# Side-chain swaps in a nanobody against a Pseudomonadota cupin

The starting design was a 122-residue nanobody (VHH), modelled against a cupin from Pseudomonadota. Structures and outcomes alike came from prediction rather than measurement, and real binding may differ. Numbering is sequential along each chain and follows no antibody scheme.

Target sequence: MKYRKMLLSTLLFTSLAMAEGVEVQPAATQSVTAGDARYFSGNVTVSSRFQRPSPARVGGGVVTFAPAARTAWHTHPLGQTLLVTSGSGWVQEWGKPARKIAAGDTVWIAPKVKHWHGASVQQGMSHLAISEQLEGETVTWMEKVADRDYPR

Starting design: QVQLVESGGGSVQPGESLRLSCQASGRISDLDSVAWYRQAPGKQRELVARINSFGFIFYGDSAWGRFTISRDNTRNTVYLQMTSLNVEDTAVYYCNGREHDPDRGGRTYDYWGRGTQVTVSS

Backbone model:
């Protein structure tokens, strides 16, 4: 009597279906990716990304900066909220002095305000960043913050 | 000057799936974002999905829950996986690449592919 092996091949393509309740995205399932060198100086990573479906337009993620790492100058068409979760750093509006920020601080950057943010030279920083899309855009990137312009 | 070429369009029945591809002549990772738009006959072009260089994804109303955008930098390609297609999804689908020029105050440049037809009919 021959044993017949049944190979059950299931090709499971999971499309993200709309959930109608509470969803949890476990930390262990989230990727950590390097920040694009066009937009950052120093070592930066992005994690814990989220986005909300229409009619909402909000999305965000956690950005982690090594000491002295920072964004380029940029704007957001609908503004940006930061919540500093660890460490210390800076935020600066173009044409104004840099402002120190630390864990627990919230930052509001108004629409179209040219600014940058990043870690202090002494200590890394992480913050949640929250932005809204306008016609599919959340950010306009500009020039890098040169070492000579970075606060010590 | 980036050239974008869409592929993967075709005719399908309601409820079926299709995967669109957008291939760039330059490095797709050099764009600030890549998007899919669509235009049905007699309608204005609408955003379907956008993925930026951080991997943040935004879906338009028509795509949420059914479509998935993804980027593969090693294949220099952005995909649109479409599921649960219905007749209202019939349109030409366009790939858009966007970049900002930091030396000109972040001026936006858009690049458009020629489009790929998707037809959903029973």
């Amino acid at each position: 009597m021959k044993y017949r092996k049944m190979l059950l091949s299931t090709l499971l393509f999971t499309s993200l279906a709309m959930a109608e309740g509470v969803e949890v995205q476990p930390a262990a399932t989230q990727s950590v990716t390097a920040g694009d060198a066009r937009y950052f100086s120093g070592n930066v990573t992005v994690s814990s990304r989220f986005q909300r479906p229409s009619p909402a337009r909000v999305g965000g993620g956690v950005v982690t900066f090594a000491p002295a790492a920072r964004t380029a100058w940029h704007t957001h068409p609908l503004g940006q909220t930061l919540l500093v979760t660890s460490g210390s750093g800076w935020v600066q509006e173009w044409g104004k002095p840099a402002r120190k920020i630390a864990a627990g601080d919230t930052v509001w950057i108004a629409p179209k305000v040219k600014h940058w943010h990043g870690a202090s030279v002494q200590q890394g920083m992480s913050h949640l960043a929250i932005s809204e899309q306008l016609e599919g855009e959340t950010v306009t990137w500009m020039e890098k913050v040169a070492d000579r312009d970075y606060p010590r | 000057q980036v050239q974008l070429v869409e592929s993967g369009g075709g005719s399908v029945q309601p409820g079926e799936s299709l995967r669109l591809s957008c291939q760039a002549s330059g490095r797709i990772s050099d764009l600030d974002s890549v998007a899919w738009y669509r235009q049905a006959p007699g309608k204005q072009r609408e955003l379907v999905a956008r993925i930026n260089s951080f991997g943040f994804i935004f879906y338009g109303d028509s795509a949420w829950g059914r479509f998935t955008i993804s980027r593969d930098n090693t294949r220099n390609t952005v995909y649109l996986q479409m599921t649960s297609l219905n007749v209202e999804d019939t349109a030409v689908y366009y790939c858009n690449g966007r970049e900002h020029d930091p030396d000109r105050g972040g001026r936006t440049y858009d690049y458009w592919g020629r489009g790929t037809q998707v037809t959903v009919s029973s």

In CDR1, the backbone of S29, D30 and L31 hydrogen-bonded to target R38, while D32 formed a salt bridge with that arginine and a hydrogen bond to target Y39. In CDR2, F54, F56 and F58 lay against a surface that included target W141, G60 and Q133, and R50 paired with target E137. In CDR3, H100 and P102 rested on a strand, at target T140 and M142.

## D to G at position 32

Taken on its own, D to G at position 32 appeared to disfavor predicted binding. The CDR1 aspartate had engaged target R38 and Y39, and glycine has no side chain to offer either. That loss, or a more flexible loop, may explain why the model could not place the variant reliably. The starting design was kept.

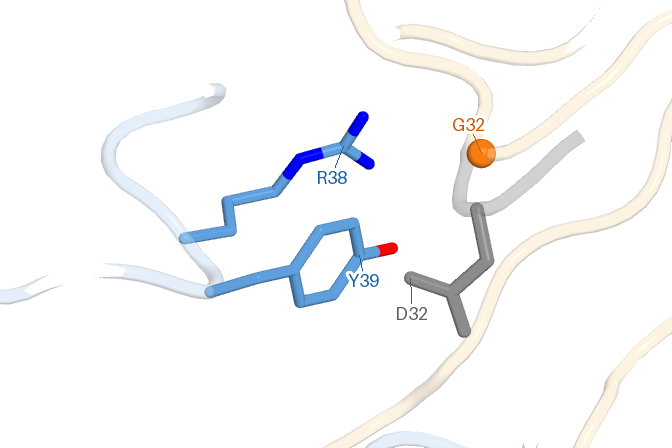
D to G at position 32 near target R38 and Y39, with the old side chain gray, the new one orange and target residues blue. Only one of the repeated predictions is pictured each time, with dashes for its possible hydrogen bonds; the text follows the consensus of the predictions, so the two can differ.

## D to N at position 32

What D to N at position 32 produced was essentially unaltered predicted binding. Asparagine, similar in shape but uncharged, gave up the salt bridge to target R38 and kept the hydrogen bond to target Y39. Set beside glycine, this suggested that a polar side chain reaching that tyrosine mattered more than the charge. The swap was not adopted.

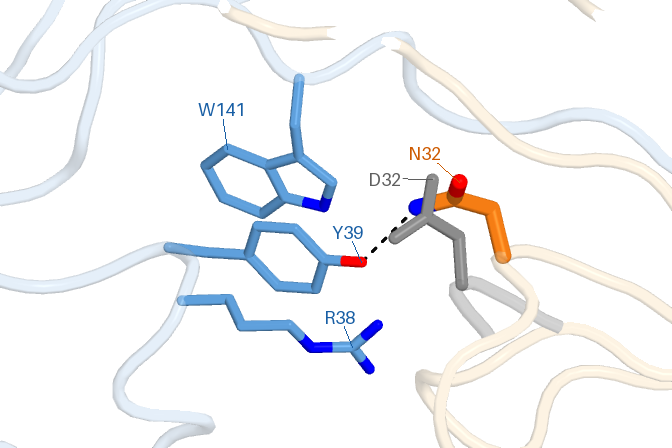
D to N at position 32, with target R38, Y39 and W141.

## D to K at position 32, R to N at 50 and F to G at 56

With D to K at position 32, R to N at 50 and F to G at 56 in place, the binder was predicted to underperform the best design so far. No dependable complex emerged. Lysine brought a positive charge toward target R38, asparagine removed the charge that paired with target E137, and glycine deleted a ring lying against target V46, R49 and G60. Any of these could have been responsible, and none was kept.

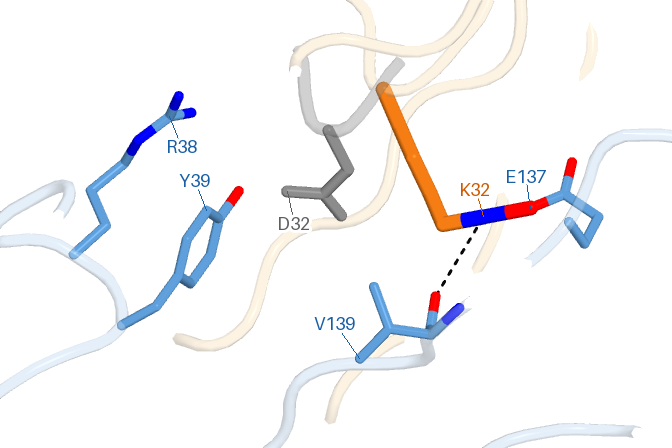
D to K at position 32, with target R38, Y39, E137 and V139.

## S to D at position 29, F to L at 58 and Y to I at 59

On a quick assessment, S to D at position 29, F to L at 58 and Y to I at 59 seemed to hurt predicted binding. The binder's placement became uncertain. S29 had bonded to target R38 through its backbone and Y59 had only grazed target Q133, whereas F58 had lain against target Q133 and T138. Losing that ring was a plausible but untested cause, and the starting design stood.

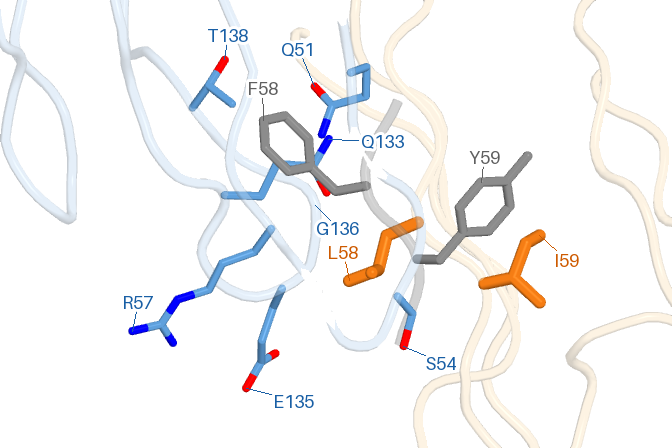
F to L at position 58 and Y to I at 59, with target residues including Q51, Q133 and T138.

## P to R at position 102

Incorporating P to R at position 102 was predicted to boost affinity. The CDR3 proline had touched only target M142, while the longer arginine also reached target R38 and W141. Binder H100 gained a hydrogen bond to the backbone of target W141 as well. The broader contact apparently outweighed having two positive charges close together, and this variant became the best design so far.

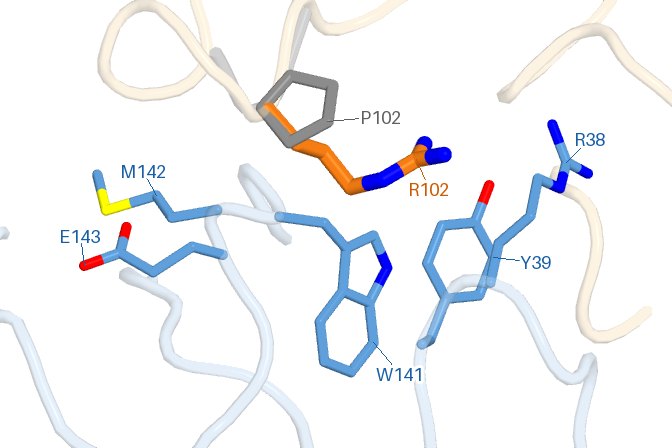
P to R at position 102, with target R38, Y39, W141, M142 and E143.

## F to Y at position 58

Taken alone, F to Y at position 58 appeared to favor predicted binding. In the best design so far, this CDR2 ring sat against target Q133 and G136, and tyrosine did the same. A hydroxyl may suit these polar surroundings, but no new contact accounted for the gain. The swap was carried forward.

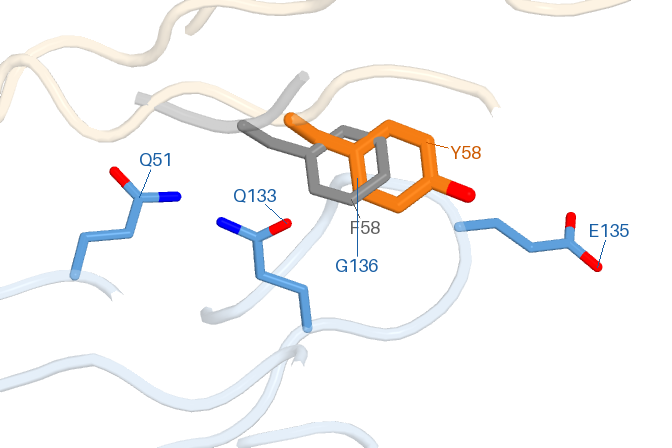
F to Y at position 58, with target Q51, Q133, E135 and G136.

## Y to F at position 58, H to S at 100 and R to P at 102

What Y to F at position 58, H to S at 100 and R to P at 102 produced was much weaker predicted binding. The binder shifted on the target. Proline lost the arginine's reach to target R38 and W141, and serine kept the bond to the backbone of target W141 but lost contact with target T140. Because both earlier gains were reversed too, the serine's share was unclear. The variant was discarded.

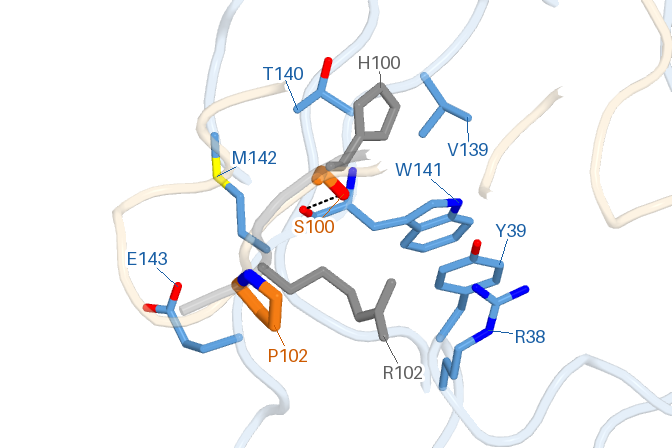
R to P at position 102 and H to S at 100, with target residues including R38, T140, W141 and M142.

## F to I at position 56

With F to I at position 56 in place, the binder was expected to fall short of the best design so far. The CDR2 phenylalanine had rested on target G60, whereas isoleucine met target Q51 instead. A glycine leaves room for close approach, which a flat ring probably exploited better than a shorter, branched side chain. F56 was retained.

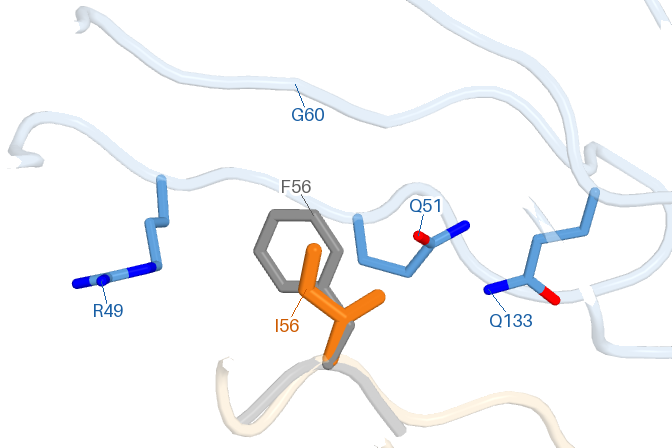
F to I at position 56, with target R49, Q51, G60 and Q133.

## N to D at position 52, I to V at 57 and T to I at 108

At first look, N to D at position 52, I to V at 57 and T to I at 108 seemed to help predicted binding. The swapped residues' own contacts did not explain this. Position 52 still only brushed target T138, valine preserved backbone hydrogen bonds to target Q51 and Q133, and position 108 in CDR3 still had no stable partner. However, binder R50 gained close contact with target E137, and binder F56 with target Q51, suggesting a subtle resettling of CDR2. All three swaps were carried forward, with none individually credited.

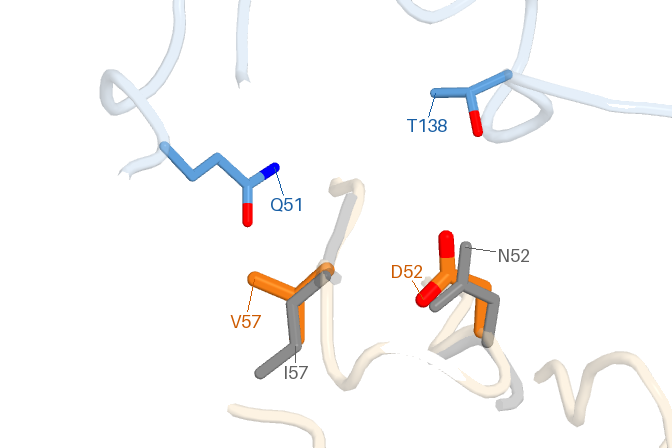
I to V at position 57 and N to D at 52, with target Q51 and T138.

## Y to T at position 59

Incorporating Y to T at position 59 was not expected to alter affinity appreciably. At the end of CDR2, tyrosine had skimmed target S54, and threonine merely skimmed target R57. Such a peripheral position apparently had little need of a ring. The best design so far was unchanged.

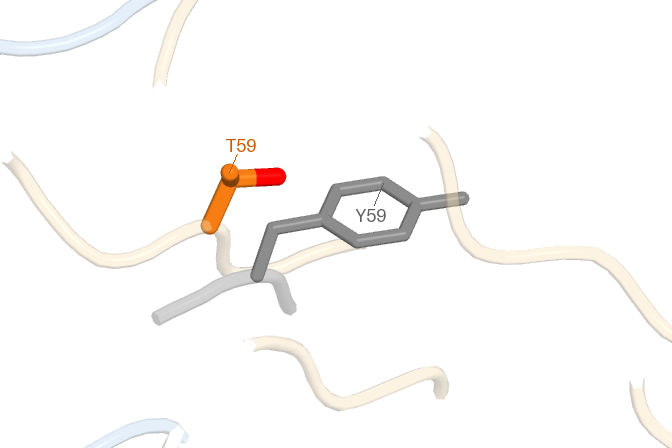
Y to T at position 59, with no target residue near enough to be drawn.

## S to F at position 33, H to N at 100 and G to S at 106

Taken together, S to F at position 33, H to N at 100 and G to S at 106 appeared to disfavor predicted binding strongly. The model found no convincing arrangement. Phenylalanine may have crowded target E137, asparagine removed the ring resting on target T140, and serine may have constrained CDR3 where glycine passed close to that same strand. These effects could not be separated, and the swaps were dropped.

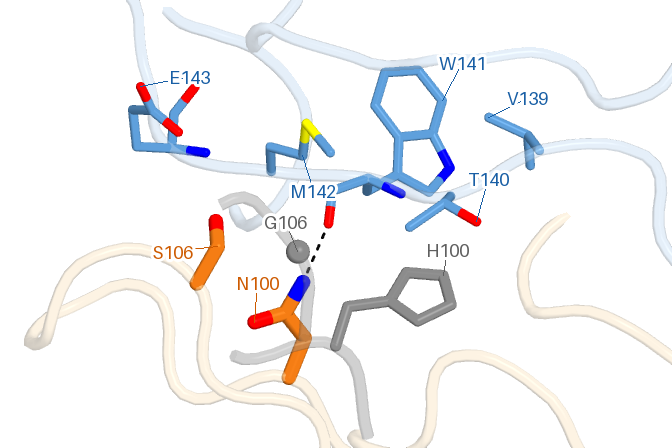
H to N at position 100 and G to S at 106, with target V139 through E143.

## S to A at position 53

What S to A at position 53 produced was about the same predicted binding. The CDR2 serine had both touched and hydrogen-bonded to target Y39, and alanine kept only the touch. The hydroxyl therefore seemed dispensable, at least with another small residue in its place. The best design so far kept its serine.

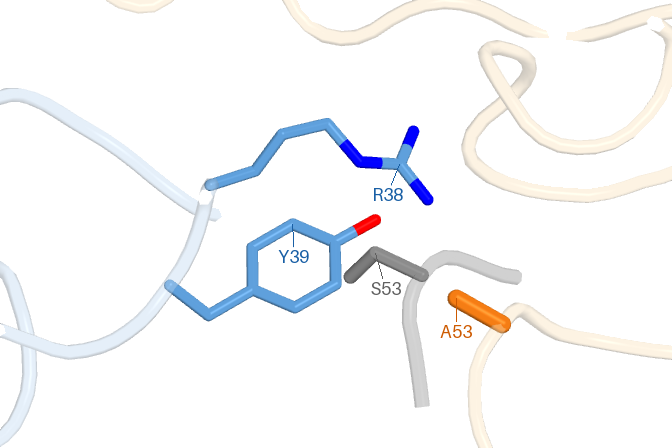
S to A at position 53, with target R38 and Y39.

## D to E at position 30

With D to E at position 30 in place, the binder was predicted to roughly match the best design so far. Both residues bonded to target R38 through the CDR1 backbone, which probably explained why a longer acidic side chain made little difference. The swap was not adopted.

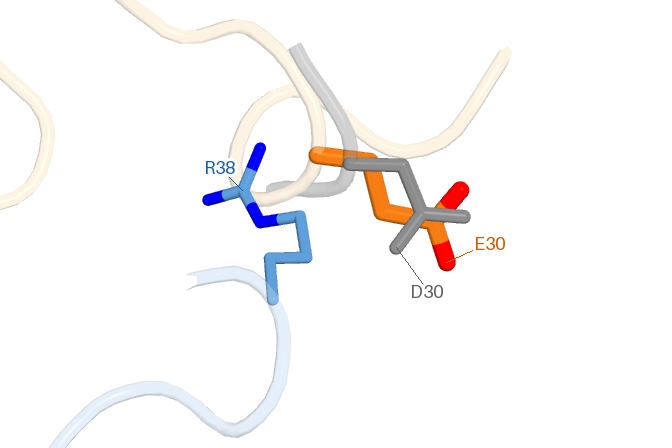
D to E at position 30, with target R38.

## S to H at position 29, S to R at 53 and Y to M at 58

In brief, S to H at position 29, S to R at 53 and Y to M at 58 seemed to hurt predicted binding badly. The complex could not be modelled with confidence. Methionine removed the ring lying along target Q133, E135 and G136, arginine put bulk and charge where a small residue had met target Y39, and histidine enlarged a residue whose backbone held target R38. No single cause was isolated, and nothing was carried forward.

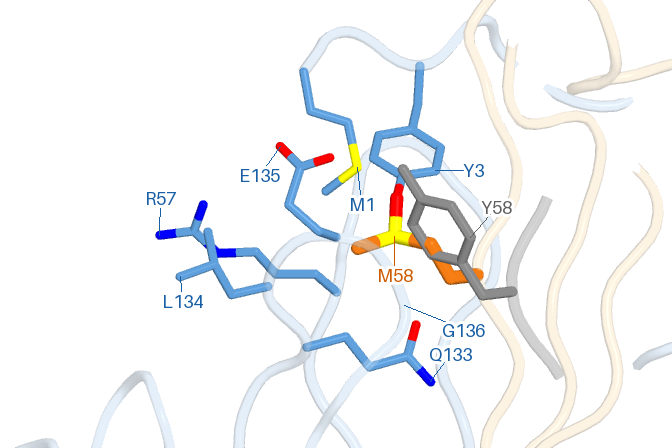
Y to M at position 58, with target residues including R57, Q133, E135 and G136.

## S to A at position 53, D to A at 103 and G to Y at 105

Incorporating S to A at position 53, D to A at 103 and G to Y at 105 was predicted to raise affinity. A53 again kept contact with target Y39 without the hydrogen bond, while A103 and Y105 only grazed the target near M142. Their CDR3 neighbors changed more. Binder R104 reached target W94 and made a backbone hydrogen bond to target K114, and binder R102 traded contacts with target M142 and E143 for one with target Y39. Since the swap at 53 had been neutral alone, the gain plausibly came from a reshaped CDR3. All three swaps were adopted.

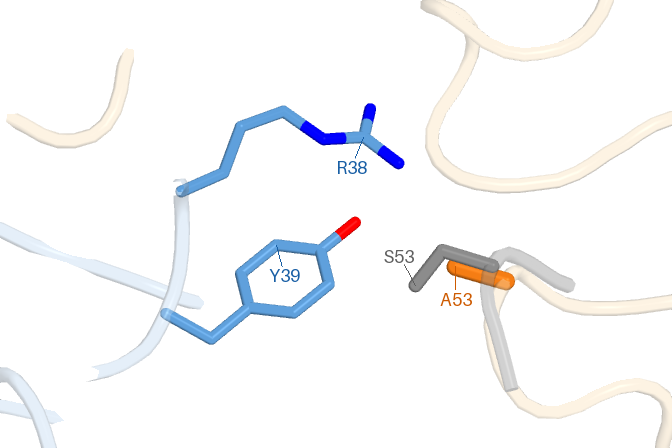
S to A at position 53, with target R38 and Y39.

## H to L at position 100

On its own, H to L at position 100 appeared to disfavor predicted binding sharply. Histidine had lain against target T140 and hydrogen-bonded to the backbone of target W141. Leucine has neither a flat ring nor a polar group, and the model gave no trustworthy placement. Since serine had kept the bond in another poorly performing variant, both shape and polarity may have mattered. H100 was retained.

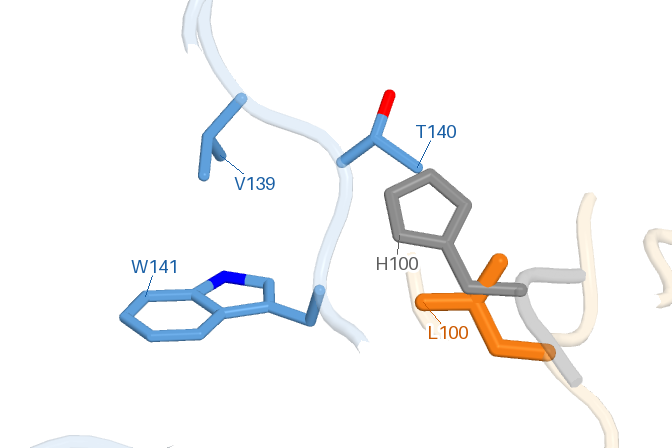
H to L at position 100, with target V139, T140 and W141.

## The best design and what the target favors

The best design overall was the variant that introduced A53, A103 and Y105, on top of D52, V57, Y58, R102 and I108. It was predicted to bind far better than the start, with a confidently modelled interface.

Final design: QVQLVESGGGSVQPGESLRLSCQASGRISDLDSVAWYRQAPGKQRELVARIDAFGFVYYGDSAWGRFTISRDNTRNTVYLQMTSLNVEDTAVYYCNGREHDRARYGRIYDYWGRGTQVTVSS

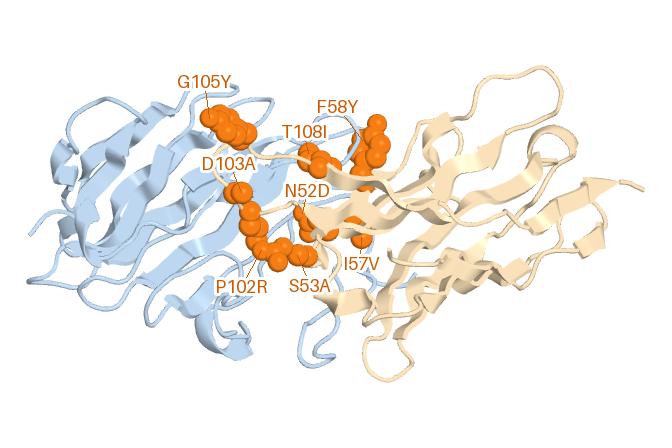
The whole final complex, with the target pale blue, the binder pale orange and side chains that differ from the start as orange spheres.

At target R38 and Y39, the predictions favored CDR1 backbone hydrogen bonds, a polar D or N at binder position 32 and a small S or A at 53. In CDR2, they favored F at 56 against target G60 and Y at 58 along target Q133, E135 and G136. Binder F54 on target W141, backbone bonds from V57, and the salt bridges from R50 and R98 to target E137 also carried the final interface, though their contributions were not isolated. In CDR3, the predictions favored H at 100 on the target's T140–W141 strand and R at 102 reaching target R38, Y39 and W141. Binder positions 30 and 59 tolerated the swaps tried singly.

The clearest choices for the binder to avoid were G at 32, I at 56 and, above all, L at 100. Variants that removed the ring at 58 or placed a long, positive side chain at 32 or 53 were also predicted to bind worse, but those swaps were only tried alongside others.